An arginine stands out from a helix of the target, a response regulator transcription factor from Actinomyces israelii, offering a binder both a charged tip to pair with and a long hydrocarbon stem to lean on.

Target sequence: MGAAARGETVPGVDWAAALDADGDFVKEHLTSTEARVLACYASGATSTAVAQEMGLSPCTVNTYVSRIRDKYRAVGRPVCSRVDLFRRAVEDGLLPCVCCS

Starting minibinder, 72 residues: SPPRRAKARDVAIVLVDSALGGSPEARRIADRVLELLSARELEMFADVADNGRFSPELDAIARKYVRRVLNQ

This is the structural model for those sequences.
């Protein structure tokens, strides 16, 4: 069961299983609100656009981004830049974001 | 002061959302929590907007007041 995810790949299946195994951070550490903010923000939406979509102020969105960075730091995956946040969202399986449509 | 209270509100929303496990009610409950914070607690929340550092103590404060609000 786990061997396919660790060494050999079958086209069309193994990448999805590997991504699921690597995506536990979102399930275990982010609220649904935080995950939605991260996904939208990482896909290139401005804080203003995220705020309008979610009924928040832009300052509240920035505070959510700070919370997300703090949660990544707490598990040894520090985020120092916006590019780092994009990379983390990709690693953790959140792209593409659907909240901006 | 009003600017500090606005910063504390942003932080309260985020901490209350965490305390509720992700909830559309977080903003409404956070406004009630904000009314209950001591002056010291309000400044601790507002400081997060300045430094980006959340702590277990802040989450514990939020959980305390969320429990109080929900028990009313």
């Amino acid at each position: 069961m786990g061997a396919a995810a660790r060494g050999e790949t079958v086209p069309g299946v193994d990448w999805a299983a590997a991504l699921d195994a690597d995506g536990d951070f979102v399930k275990e550490h982010l609220t649904s609100t935080e995950a939605r903010v991260l996904a939208c923000y990482a896909s290139g939406a401005t804080s203003t656009a995220v705020a309008q979509e979610m009924g928040l102020s832009p300052c509240t969105v920035n505070t959510y981004v700070s919370r997300i960075r703090d949660k990544y730091r707490a598990v040894g995956r520090p985020v120092c830049s916006r590019v780092d946040l994009f990379r983390r969202a990709v690693e953790d399986g959140l792209l593409p974001c659907v909240c901006c449509s | 002061s009003p600017p500090r209270r606005a910063k504390a509100r942003d932080v309260a929303i985020v901490l209350v959302d965490s305390a509720l496990g992700g909830s559309p009610e977080a903003r409404r409950i956070a406004d009630r929590v904000l009314e209950l914070l001591s002056a010291r607690e309000l400044e601790m929340f507002a400081d997060v907007a300045d430094n980006g550092r959340f702590s277990p103590e802040l989450d514990a404060i939020a959980r305390k007041y969320v429990r109080r609000v929900l028990n009313q």

This arginine is target R67, and binder V14, S18, F54 and D59 surround it. The binder's first helix also presents D10, I13 and D17 to a patch of target threonines and Y64. Each design mutates the best sequence so far, called the parent. All structures and mutation effects here are computational predictions, not measurements.

## Design 1: D17→Y

D17→Y is predicted to impair binding severely. In the parent, binder D17 hydrogen-bonds to target T31 and T33 and rests against T31 and Y64. The mutant cannot be placed reliably, perhaps because a bulky ring cannot reproduce the carboxylate's bonds.

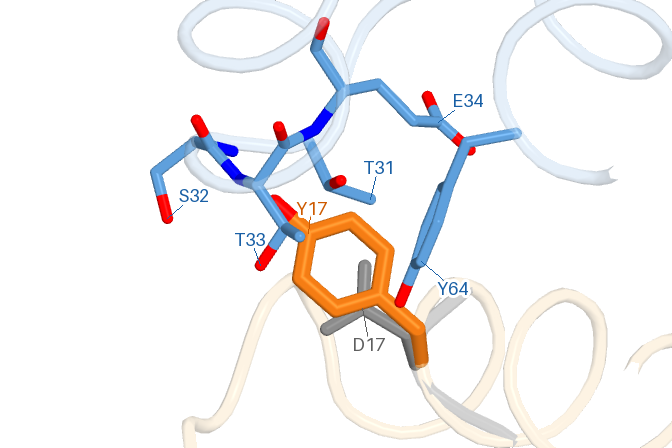
D17→Y laid onto the parent's pose, with the old side chain gray, the new one orange and target residues, including T31, T33 and Y64, blue. Only one of the repeated predictions is pictured each time, with dashes for its possible hydrogen bonds; some don't hold up in repeat predictions, and the text doesn't count them.

## Design 2: L15→K

With L15→K, the modelled interaction gets much weaker. Binder L15, in the first helix, only grazes target R67, yet the mutant has no dependable docking position. Lysine may repel the arginine or disturb the binder's own packing.

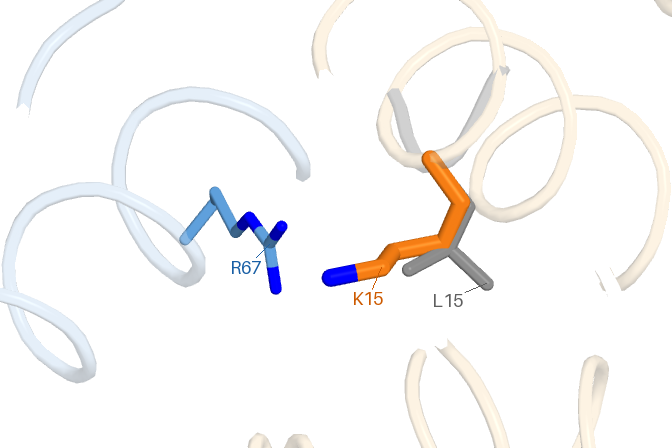
L15→K overlaid on the parent's pose beside target R67.

## Design 3: V14→F

V14→F is expected to hurt badly. Binder V14 nestles against target T63, Y64 and R67, and with phenylalanine no clear binding mode emerges. The space probably cannot hold an aromatic ring.

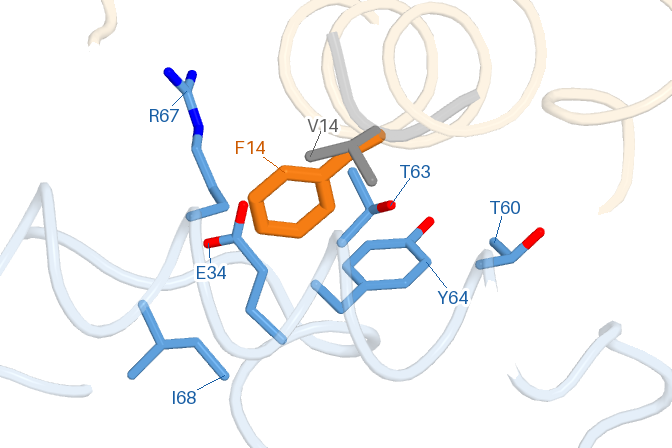
V14→F on the parent's pose, among target residues including T63, Y64 and R67.

## Design 4: F54→M

The modelled interface deteriorates sharply with F54→M. From a binder loop, F54 lies against target S66, R67 and D70. Methionine leaves the binder's placement uncertain, suggesting that a flexible hydrophobic chain is no substitute for the flat ring.

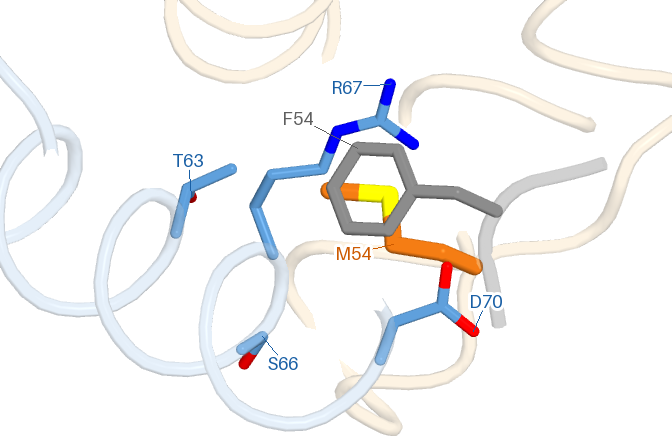
F54→M beside target T63, S66, R67 and D70.

## Design 5: D17→L

D17→L makes the modelled interaction far weaker, and no trustworthy complex results. Leucine branches much as aspartate does but cannot hydrogen-bond to target T31 and T33, so the position appears to need polar chemistry as well as fit.

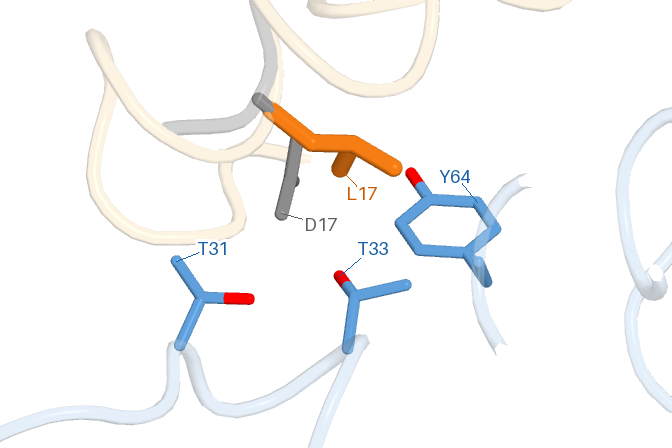
D17→L superimposed on the parent's pose near target T31, T33 and Y64.

## Design 6: F54→N

F54→N is predicted to impair binding, though less than methionine does. Asparagine still touches target R67 and replaces the ring's packing on S66 and D70 with hydrogen bonds. Among other shifts, binder D10 gains a bond to target S57, binder D17 trades its bond to target T31 for one to Y64, and binder V14 replaces I13 against target T60. The new bonds apparently do not repay the loss of the ring.

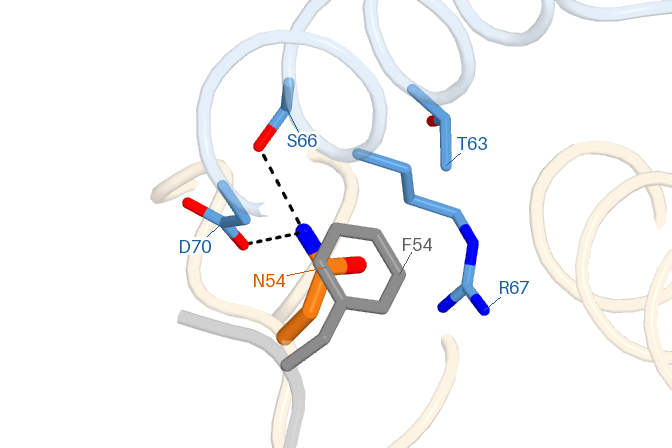
F54→N with target T63, S66, R67 and D70.

## Design 7: V14→I

Under V14→I, the modelled interface deteriorates greatly. Isoleucine meets the same target residues as valine, T63, Y64 and R67, while binder I13 loses contact with target T60. That small difference hardly explains so large a drop, although crowding would fit both this result and phenylalanine's.

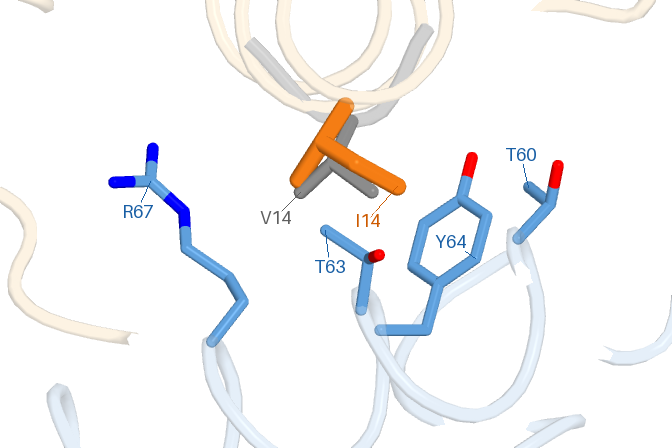
V14→I against target T60, T63, Y64 and R67.

## Design 8: D10→Q

D10→Q is expected to hurt considerably. Binder D10 sits against target C59, T60 and T63 and hydrogen-bonds to T60. With the longer, neutral glutamine the docking becomes doubtful, possibly because that bond depends on aspartate's reach or charge.

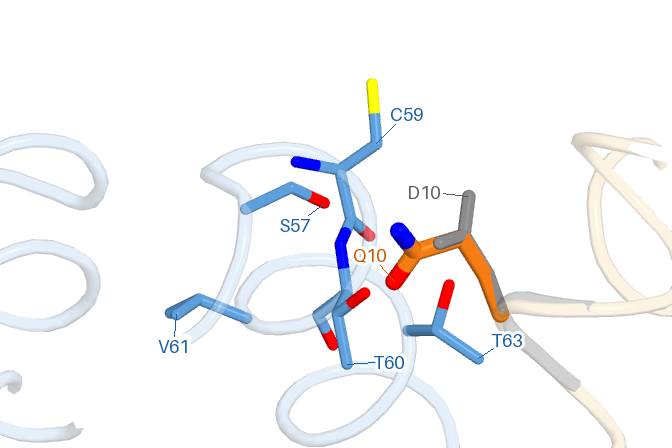
D10→Q laid onto the parent's pose near target S57, C59, T60 and T63.

## Design 9: F54→E

The modelled interaction gets much weaker with F54→E, and the binder finds no convincing position. The ring that covers target S66, R67 and D70 is gone, and repulsion from D70 may outweigh any attraction to R67.

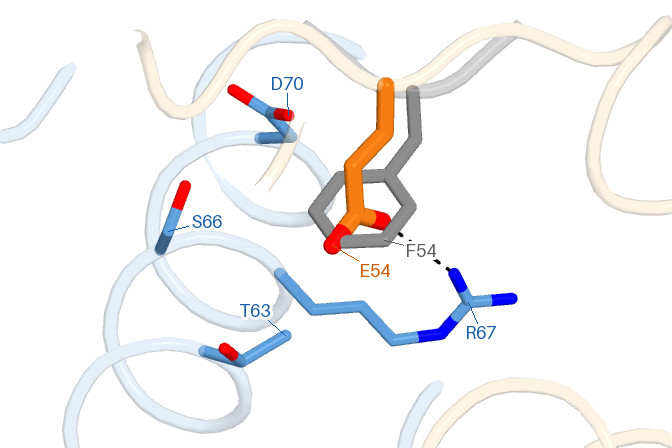
F54→E alongside target T63, S66, R67 and D70.

## Design 10: D17→E

D17→E leaves predicted binding about the same. Glutamate keeps the hydrogen bonds to target T31 and T33, adds one to Y64, and no longer sits close to the negative charge of target E34. A carboxylate of either length seems to serve. With no clear gain, the parent keeps D17.

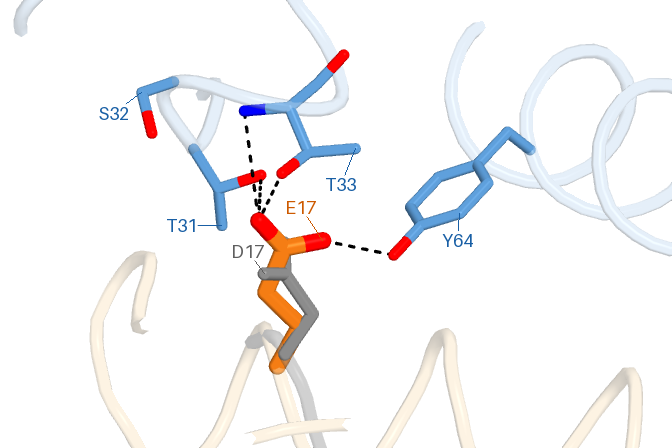
D17→E with target T31, S32, T33 and Y64.

## Design 11: D59→Q

D59→Q is predicted to impair binding heavily. Binder D59, in the fourth helix, forms a salt bridge with target R67. Glutamine cannot supply the negative charge, which may be why the complex becomes poorly defined.

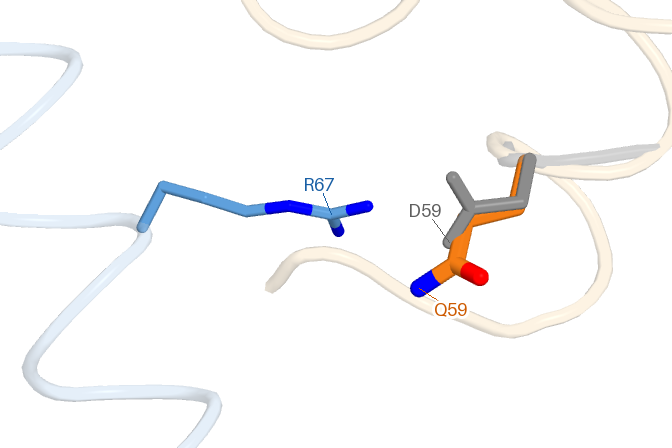
D59→Q overlaid on the parent's pose next to target R67.

## Design 12: R53→K

R53→K is expected to help. In the binder loop, R53 presses against target R73, bringing like charges together, whereas lysine makes no lasting target contact. Lysine is also positive, so the likely benefit comes from holding that charge farther away. This design becomes the parent.

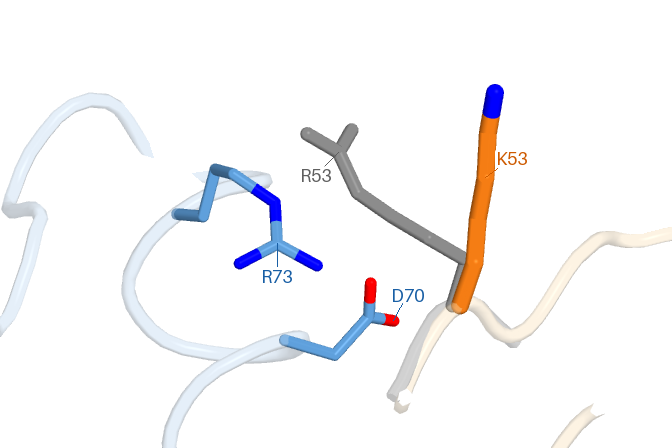
R53→K near target D70 and R73.

## Design 13: D59→L

On the new parent, D59→L makes the modelled interaction far weaker. Leucine cannot form the salt bridge to target R67, and no reliable arrangement is found. Polar and nonpolar replacements both fare badly, pointing to the charge itself.

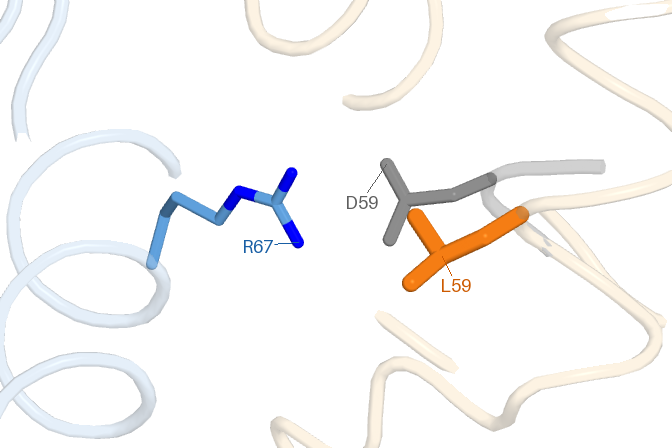
D59→L on the parent's pose beside target R67.

## Design 14: D10→S

The modelled interface deteriorates steeply with D10→S. In this parent, binder D10 touches target C59 and T60 and hydrogen-bonds to T60, while the serine mutant has no settled placement. Neither a shorter nor a longer neutral side chain seems able to stand in for aspartate.

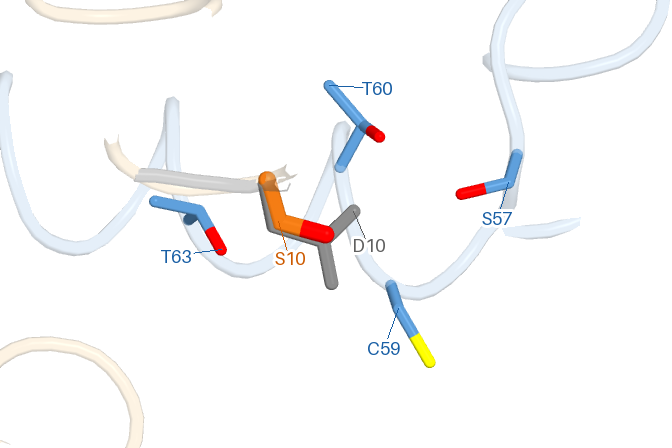
D10→S superimposed on the parent's pose with target S57, C59, T60 and T63.

## Design 15: R27→E

With R27→E, the modelled interface improves. Binder R27, in the second helix, leans on target L56, whereas glutamate has no persistent partner on the target. The contacts do not explain the gain, though a less positive binder might suit this arginine-bearing site. The mutation joins K53 in the parent.

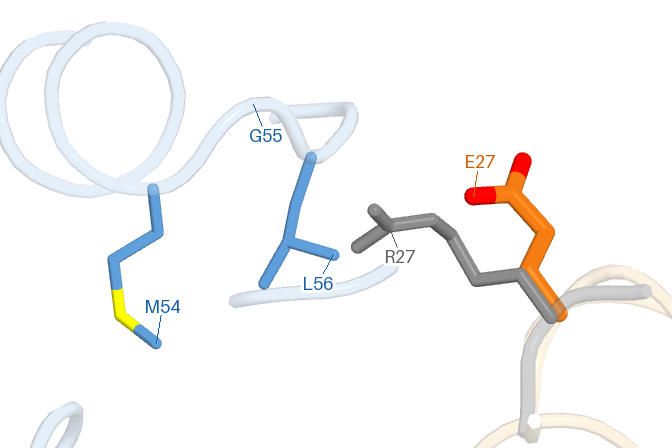
R27→E near target M54, G55 and L56.

## Design 16: D17→H

D17→H is predicted to impair binding greatly. Histidine touches target T33 and Y64 and hydrogen-bonds to Y64, but aspartate's bonds to T31 and T33 disappear, and binder I13 loses contact with target Y64. Of the replacements tried here, only glutamate holds its ground, which suggests that the threonine bonds are what matter.

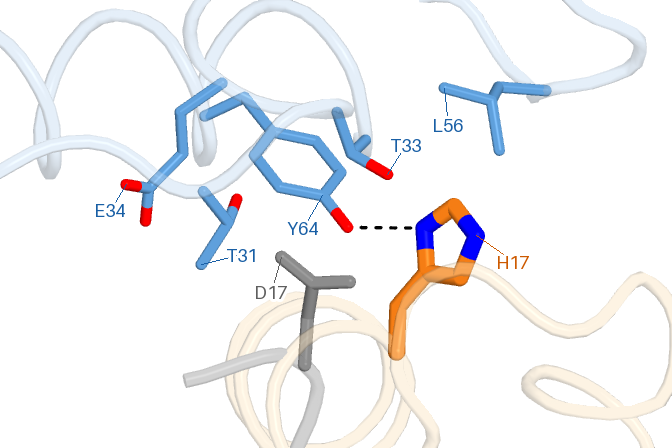
D17→H among target residues including T31, T33 and Y64.

## Design 17: A39→E

A39→E leaves the modelled interaction essentially unchanged. Neither side chain at this position in the binder's third helix keeps in touch with the target, so little effect is plausible. The parent retains A39.

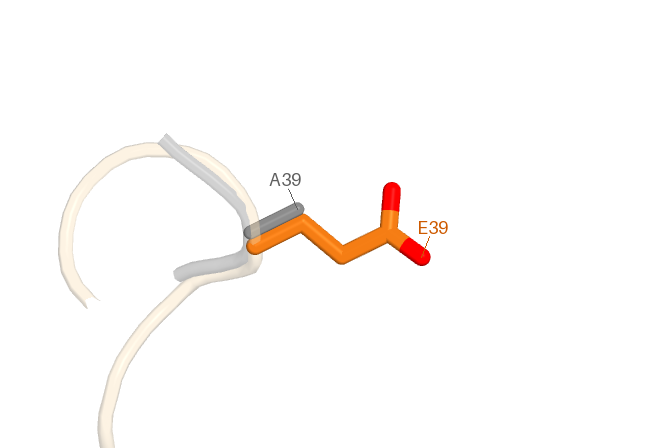
A39→E, with no target residue close enough to draw.

## Design 18: V11→Y

V11→Y is expected to hurt a great deal. Binder V11, in the first helix, merely brushes target T63, and the tyrosine mutant cannot be docked with any certainty. A light contact need not mean spare room, and the ring may push the helix away.

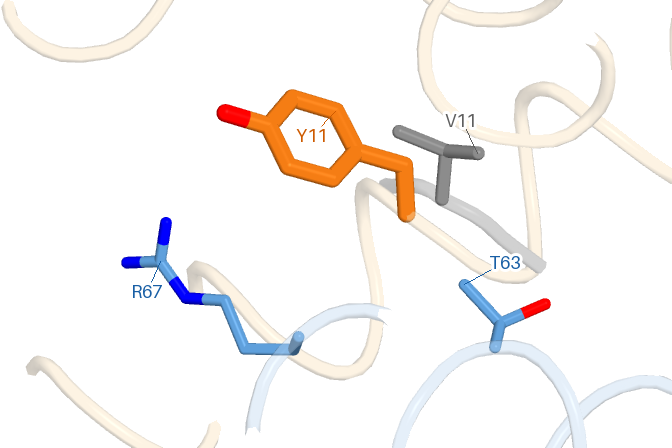
V11→Y laid onto the parent's pose near target T63 and R67.

## What the predictions favor

The best overall is design 15, which carries R53→K/R27→E and is predicted to bind better than the start.

Final sequence: SPPRRAKARDVAIVLVDSALGGSPEAERIADRVLELLSARELEMFADVADNGKFSPELDAIARKYVRRVLNQ

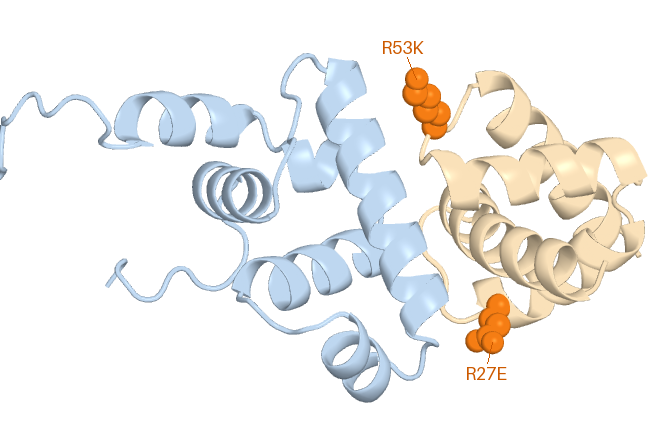
The final complex, with the target pale blue, the binder pale orange and the side chains from R53→K/R27→E as orange spheres.

The predictions favor a closely fitted first helix on the binder: aspartate at 10 to bond with target T60, a compact valine at 14 against target T63, Y64 and R67, and aspartate or glutamate at 17 for target T31 and T33. Binder I13 adds packing and S18 a hydrogen bond to target R67, though neither is tested by mutation. Around that arginine, the preferred binder residues are phenylalanine at 54 for packing and aspartate at 59 for the salt bridge.

At the binder's edge, lysine at 53 and glutamate at 27 are favored over arginine, although neither holds a target contact. The changes to avoid, by these predictions, are extra bulk at 11 or 14, lysine at 15, loss of the ring at 54, and loss of the carboxylate at 10, 17 or 59.